# Fitting a minibinder to a plasmid stabilization protein

How can a binder cover greasy side chains while accommodating the charges around them? This site on a plasmid stabilization protein from unclassified Bacteroidota poses that problem, with leucine and isoleucine lying among acidic and basic residues. All structures here are computed, and every effect on binding comes from calculation rather than experiment.

Target sequence: MRIILRIKAQKSISDIAEYIENNGFPGTALSFIARIEKFTESLVIFPNKYPICRQQKFTKRSYRCAVFESDYIFVFKAVNNQLIIYNIIHSKRLK

Starting minibinder, 86 residues: NEEEEEEEEEEGEEGAGALRMAKLILRLLRRYLKETPPSEIDKKLVGTNAKLLARYIKQARRAGEEEEADEAQKGLEAIKRAMAAQ

Predicted complex (target, then binder):
């Protein structure tokens, strides 16, 4: 199954990594990227164990929501032998 | 309401996205090696991110970003040389 990051998810990863880098060390940002990648690969194994997102704008498209490290939510869908990550959102911003 | 019609942005973004990730990782690796004393460099962390960088370069190349992927590949090879000299 191919993993595809849409532009919004890529921007989210970039923005978070740059925030970490600017407020800490580049090693911390590299660690975040490695952990994100490991989590996205874990989503491929059993994507259906994660619930359909409860937010109406995501439910309409049957997106799934997976929580990463209590702080981030991956908004994704497994379709056509692809795992497509549409966004990564901080959990405090998701209502 | 900040909802955009993001479904219409799907085509062509795969290569640009992979290239964005490759450039981010390469920039962070360069800065890490520049600013971290050699005795404090975490070789496992560098190795993990170098593998990710290689994966994103390959994705970008497959999606048609060949010139930029070649430039990123030169950067990856420089990182590998710097680590071998440790």

Each trial alters the reference, meaning the best design so far. Substitutions always belong to the binder.

## Trial 1: M21F, R27H, R31Y

In binder helix 1, Met21 touches target Ile13, while Arg27 and Arg31 both pair with target Glu21. What do these substitutions do to affinity?

They leave predicted affinity about unchanged. Phe21 adds target Leu5 and Gln10, and His27 hydrogen-bonds to Glu21, against which Tyr31 rests. New packing may offset the lost salt bridges. The starting design remains the reference.

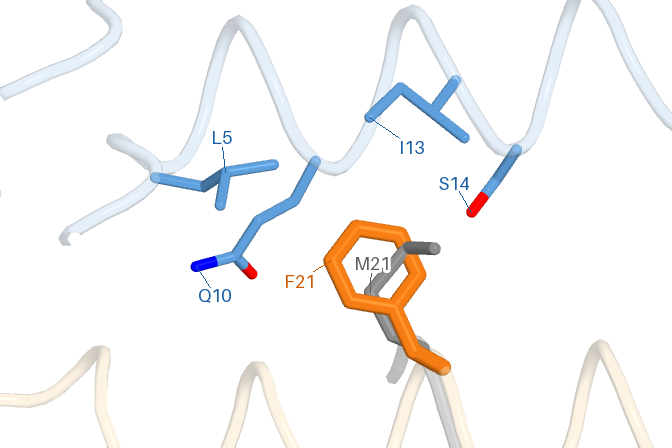
M21F beside target Leu5, Gln10 and Ile13, with the old side chain gray, the new one orange and target residues blue. In every panel, a dashed line is a polar contact in that particular model; some don't hold up in repeat predictions, and the text doesn't count them.

## Trial 2: I25V, R31L, N49R

Binder Ile25 meets target Ile33, Arg31 pairs with target Glu21, and Asn49 in helix 2 hydrogen-bonds to the target's Leu30 backbone. Is this variant a stronger binder than the reference?

No, it is predicted to be far weaker. No reliable bound arrangement emerges. Arginine may be too long for asparagine's backbone contact, but its effect is not isolated.

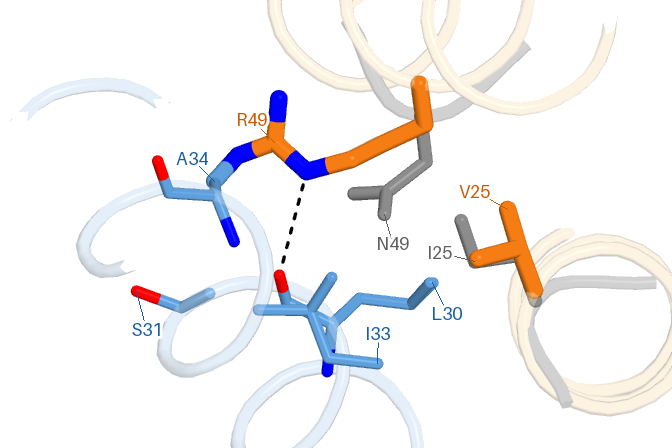
N49R and I25V near target Leu30, Ser31, Ile33 and Ala34.

## Trial 3: E10T, E14I, T48I

The binder's loop residue Glu10 grazes target Arg6, Glu14 pairs with target Arg2, and Thr48 brushes target Ala34. Do these substitutions damage the interface?

No, predicted binding holds. Thr10 and Ile14 make no lasting contact, while Ile48 settles against Ala34, perhaps compensating for the missing salt bridge. The reference stays.

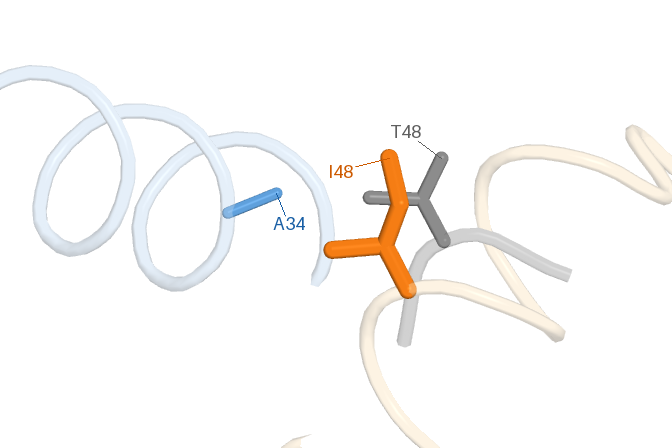
T48I beside target Ala34.

## Trial 4: E9V, M21Y, L29Y

Binder Glu9 skims target Ile7, while Met21 and Leu29 cover target Ile13 and Leu30, respectively. Imagine all three replaced: how would affinity compare?

Modelled affinity is lower than the reference's. Tyr21 retains Ile13, but Tyr29 scarcely reaches Leu30, and Val9 only grazes target Arg6. Poorer coverage of hydrophobic Leu30 is one plausible cause.

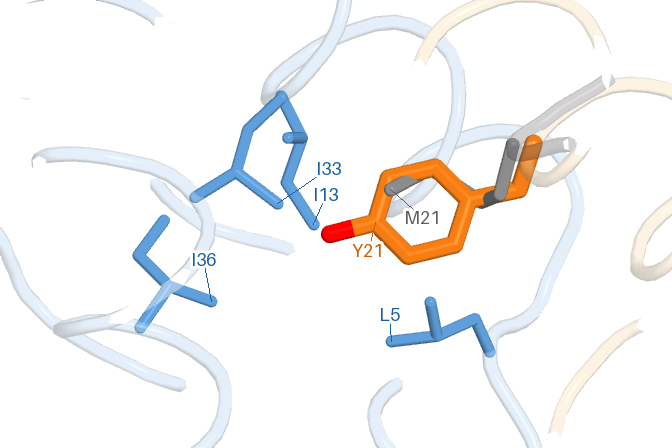
M21Y among target Leu5, Ile13, Ile33 and Ile36.

## Trial 5: E7D, L24Y, Y56W

Binder Glu7 pairs with target Arg61, Leu24 lies against target Ser14, Ala17 and Ile33, and Tyr56 brushes target Leu5. With these substitutions, does binding go down?

No, it is expected to hold steady. Asp7 switches to target Arg6, Trp56 leans on Leu5, and Tyr24 hydrogen-bonds to target Glu21 and nearby backbone. Position 24 seems to accommodate a polar ring, though nothing is carried forward.

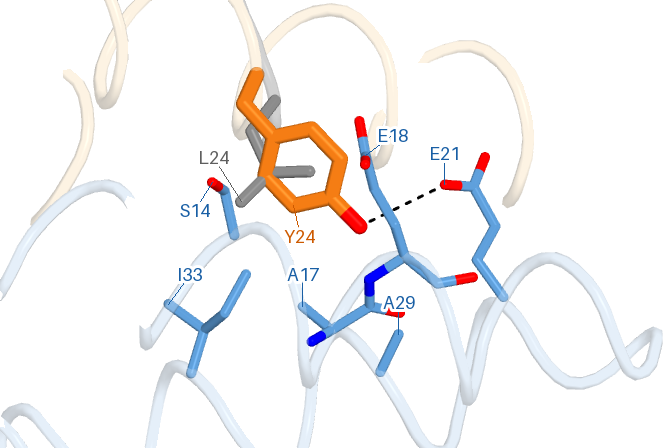
L24Y near target Ala17, Glu18, Glu21 and Ile33.

## Trial 6: L52I, R55K, Y56N

In binder helix 2, Leu52 contacts target Ile33 and Glu37, Arg55 bridges target Glu37 and Glu41, and Tyr56 grazes target Leu5. What happens to affinity?

Predicted affinity rises greatly, and this variant becomes the reference. Ile52 keeps both partners, Lys55 keeps only Glu37, and Asn56 has no stable contact. Elsewhere, binder Arg20 gains packing against target Ser14 and salt bridges to Asp15 and Glu18. Those distant gains may explain the improvement, but no single substitution can be credited.

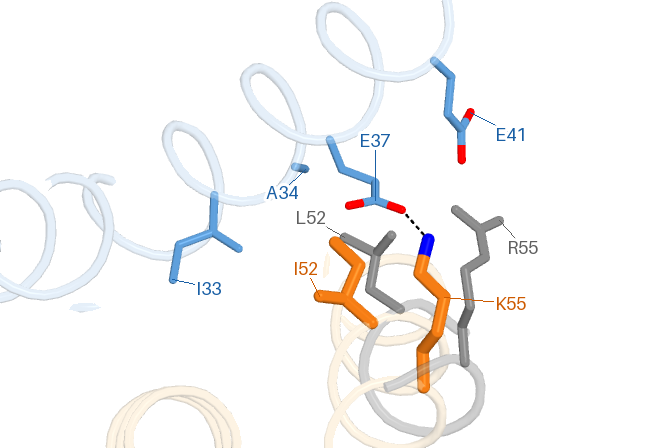
L52I and R55K beside target Ile33, Glu37 and Glu41.

## Trial 7: E5D, K51R, I79V

The binder's loop residue Glu5 lightly touches target Lys8 and Lys57, while its helical Lys51 and Ile79 have no steady partners. Does this variant bind more strongly?

No, it is predicted to be equivalent and is not kept. Asp5 pairs with target Arg61, while Arg51 and Val79 remain unengaged. A salt bridge on a loop may barely repay the cost of ordering it.

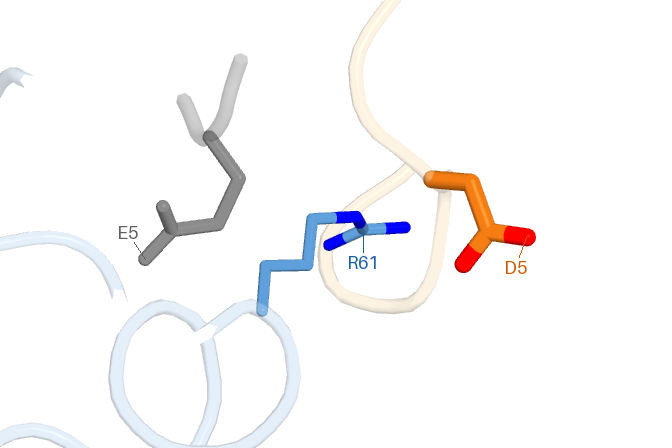
E5D near target Arg61, with the old binder laid onto the new pose.

## Trial 8: E8D, L28H, N49K

Binder Glu8 skims target Ile7 and Lys8. Binder Leu28 nestles among target Glu21, Pro26, Ala29 and Leu30, and Asn49 bonds to that leucine's backbone. Do the substitutions harm the interface?

Yes, predicted binding suffers severely. The binder cannot be placed with confidence, so its new contacts are unknown. Polar histidine in a largely nonpolar patch, or lysine replacing a short hydrogen-bonding group, could be responsible.

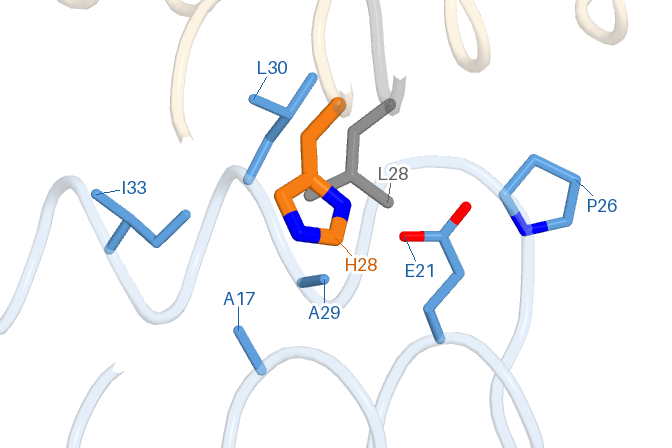
L28H among target Glu21, Pro26, Ala29 and Leu30.

## Trial 9: L28A, L29A, L45Y

All three binder leucines, two in helix 1 and one in helix 2, touch target Leu30. How would a version with these replacements compare?

Its computed affinity is lower. Both alanines still reach Leu30, but Ala28 loses target Ala29, and Tyr45 lies against target Ser31 and Ala34. Less hydrophobic surface is probably buried around Leu30.

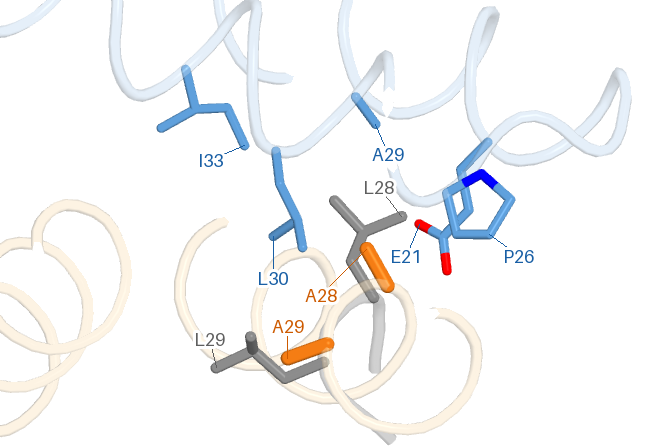
L28A and L29A near target Glu21, Pro26, Ala29 and Leu30.

## Trial 10: I25G, P38K, N49F

Binder Ile25 covers target Ile33, Pro38 sits in a loop without lasting contact, and Asn49 bonds to the target backbone. Does binding fall when they are replaced?

Yes, it drops sharply in the prediction. The binder shifts, and its Arg20 loses both salt bridges. Gly25 only grazes target Leu30, Lys38 stays free, and Phe49 touches target Leu30 and Ile33. Added packing apparently cannot make up for a lost hydrogen bond and a helix-loosening glycine.

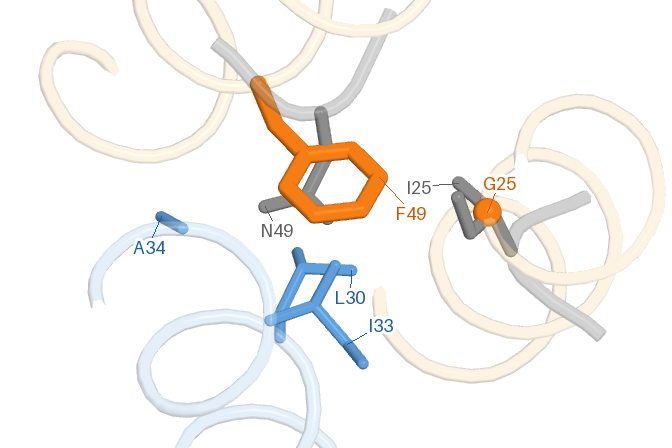
N49F and I25G beside target Leu30, Ile33 and Ala34.

## Trial 11: E5W, M21L, L24Q

Binder Glu5 makes only glancing contacts, Met21 meets target Ile13 and Ser14, and Leu24 meets target Ser14 and Glu18. What do these substitutions do to affinity?

Modelled affinity is essentially unchanged, and the reference stands. Trp5 finds no partner, Leu21 keeps Ile13, and Gln24 hydrogen-bonds to Ser14. That bonding may balance the loss of binder Arg20's bridge to Glu18.

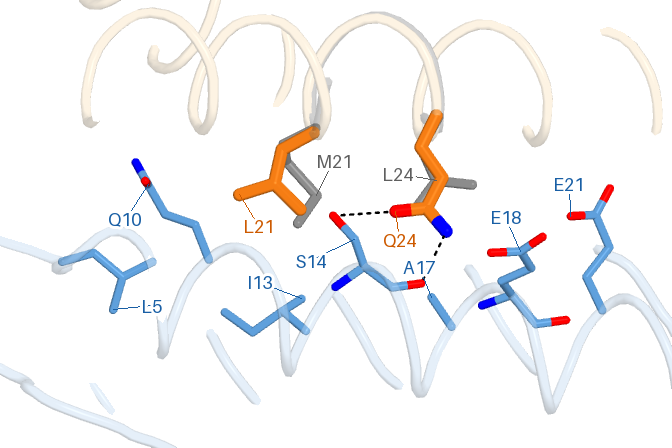
L24Q and M21L near target Ile13, Ser14 and Glu18.

## Trial 12: E7L, E10K, L28R

Binder Glu7 now lacks a steady partner, Glu10 brushes target Arg6, and Leu28 occupies the patch beside target Leu30. Is this variant the stronger binder?

No, it is expected to be much weaker. Leu7 and Lys10 add no contacts. Arg28 pairs with target Glu21 but abandons Pro26, Ala29 and Leu30, while the binder moves and loses its Arg20 bridges. A charge pair seems a poor exchange for that packing.

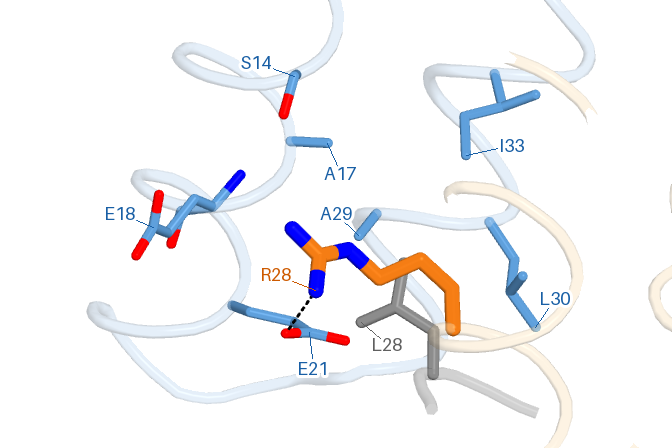
L28R near target Glu21, Ala29 and Leu30.

## Trial 13: E5K, E9M, I25Y

Binder Glu5 and Glu9 skim a basic region that includes target Lys8 and Arg6, and Ile25 rests on target Ile33. Do these substitutions damage the interface?

Yes, binding is predicted to suffer. Lys5 and Met9 disengage, and although Tyr25 retains Ile33, binder Arg20 loses its bridges. The bulky ring may disturb helix 1, or the less acidic loop may attract the target less.

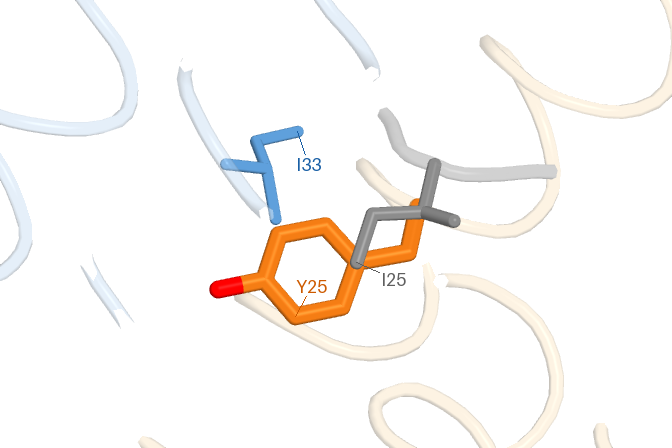
I25Y beside target Ile33.

## Trial 14: A18H, L28I, K55F

Binder Ala18 grazes target Gln10, Leu28 fills the patch by target Leu30, and Lys55 pairs with target Glu37. Picture these three changed: how would affinity compare?

Predicted affinity is comparable, so the reference remains. His18 hydrogen-bonds to Gln10, Ile28 preserves leucine's contacts, and Phe55 disengages. Isoleucine's similar size and greasiness probably suit the patch, and the Lys55 bridge appears dispensable here.

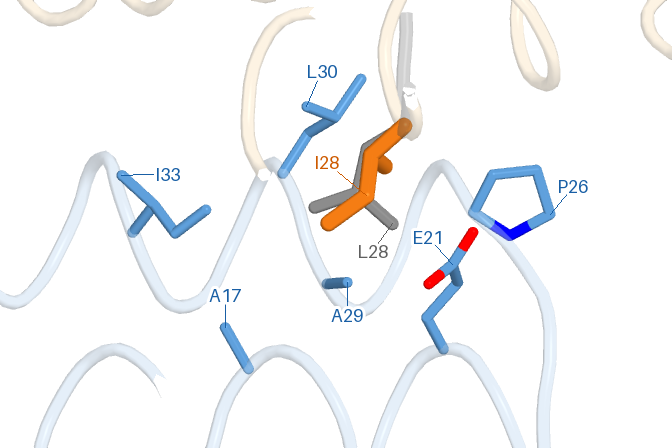
L28I among target Glu21, Pro26, Ala29 and Leu30.

## Trial 15: M21H, L24N, K55Y

Binder Met21 and Leu24 together cover target Ile13, Ser14 and Glu18, while Lys55 bridges to target Glu37. If these substitutions go in, does binding decline?

Yes, computed binding falls steeply. His21 contacts target Ile33 instead, Asn24 hardly reaches the surface, Tyr55 has no partner, and binder Arg20 loses Ser14 and Glu18. Since an aromatic at 55 is tolerated in trial 14, the polar pair in helix 1 is the likelier cause.

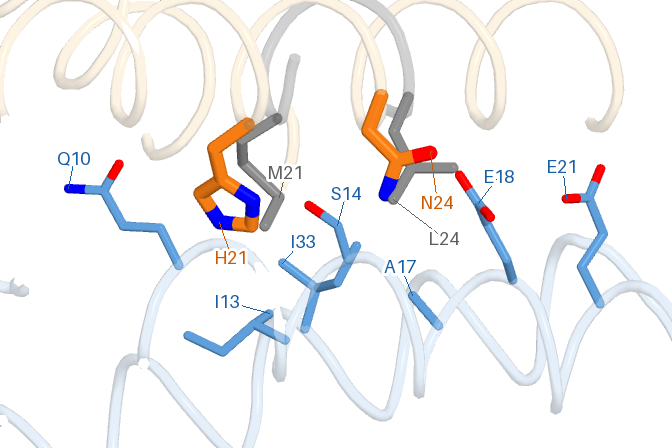
M21H and L24N near target Ile13, Ser14, Glu18 and Ile33.

## Trial 16: I25V, L28Y, R31H

Along binder helix 1, Ile25 touches target Ile33, Leu28 sits by target Pro26 and Leu30, and Arg31 pairs with target Glu21. What is the effect on affinity?

The substitutions lower predicted affinity. Val25 keeps Ile33, Tyr28 trades Pro26 for target Ala17 and a bond to the Glu18 backbone, and His31 barely engages. The binder repositions and its Arg20 bridges break, possibly to make room for tyrosine.

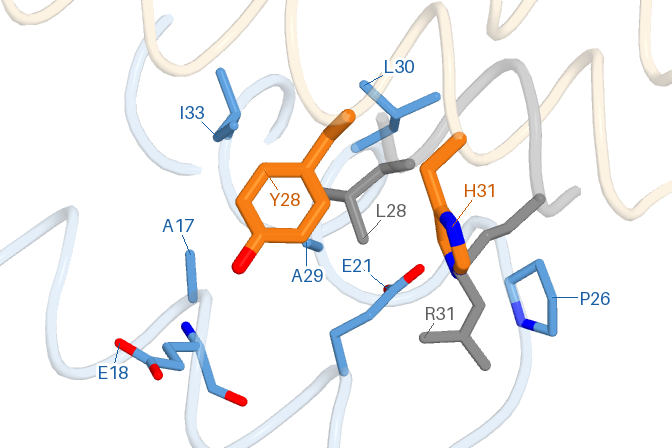
L28Y and R31H near target Ala17, Glu18, Glu21 and Pro26.

## Trial 17: E5D, E14I, G17T

Binder Glu5 brushes target Lys8 and Lys57, while Glu14 and Gly17, early in helix 1, graze target Gln10. Is this variant stronger than the reference?

Yes, it is predicted to be stronger and becomes the reference. Asp5 engages target Arg6, Lys8 and Tyr63, Ile14 covers target Ile7, and Thr17 meets Gln10. Binder Glu7 and Glu9 also gain hydrogen bonds. E5D and E14I each appear in an earlier neutral trial, so the gain may reflect G17T or the combination.

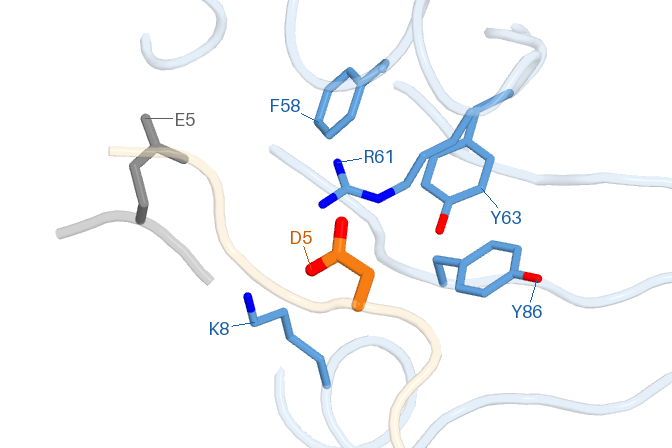
E5D near target Lys8, Arg61 and Tyr63, with the old binder laid onto the new pose.

## Trial 18: E2R, E7D, R20T

Binder Glu2 pairs with target Lys60, Glu7's backbone bonds to target Arg6, and Arg20 bridges target Asp15 and Glu18. Do these substitutions hurt the interface?

Yes, modelled binding weakens. Arg2 disengages, Asp7 and Thr20 make only faint contact, and binder Asp5 loses its bridge to target Lys8. Lost charge pairing in both regions is the likely reason.

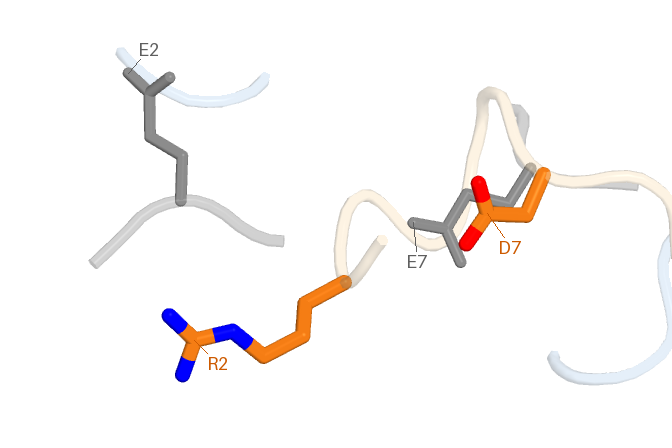
E2R and E7D, with the old binder laid onto the new pose and no target residue close enough to draw.

## The design carrying E5D, E14I, G17T, L52I, R55K and Y56N

The best design combines trials 6 and 17 and is predicted to bind far better than the start, with a confidently modelled interface.

Final sequence: NEEEDEEEEEEGEIGATALRMAKLILRLLRRYLKETPPSEIDKKLVGTNAKILAKNIKQARRAGEEEEADEAQKGLEAIKRAMAAQ

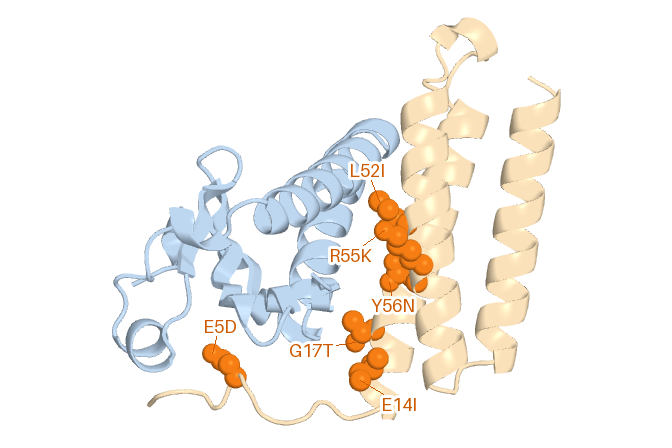
The final complex, with the target pale blue, the binder pale orange and side chains that differ from the start as orange spheres.

## What this target wants from a binder

The predictions favor medium-sized aliphatic side chains over target Leu30 and Ile33: leucine or isoleucine at binder position 28, isoleucine at 25 and 52, and leucine at 29 and 45. Beside them, binder Asn49 supplies a backbone hydrogen bond, and every variant replacing it fares far worse, though always alongside other substitutions.

Around this core, the predictions favor complementary charges: binder Arg20 facing target Asp15 and Glu18, and an acidic loop facing target Arg6, Lys8 and Lys60. Binder Ile14 and Thr17 extend the packing. Position 21 accepts methionine, leucine or phenylalanine, position 24 tolerates tyrosine or glutamine, and the salt bridges at 27, 31 and 55 appear negotiable.

The predictions argue against tiny, charged or aromatic residues at 28, resizing 25, long or bulky side chains at 49, and placing histidine at 21 together with asparagine at 24.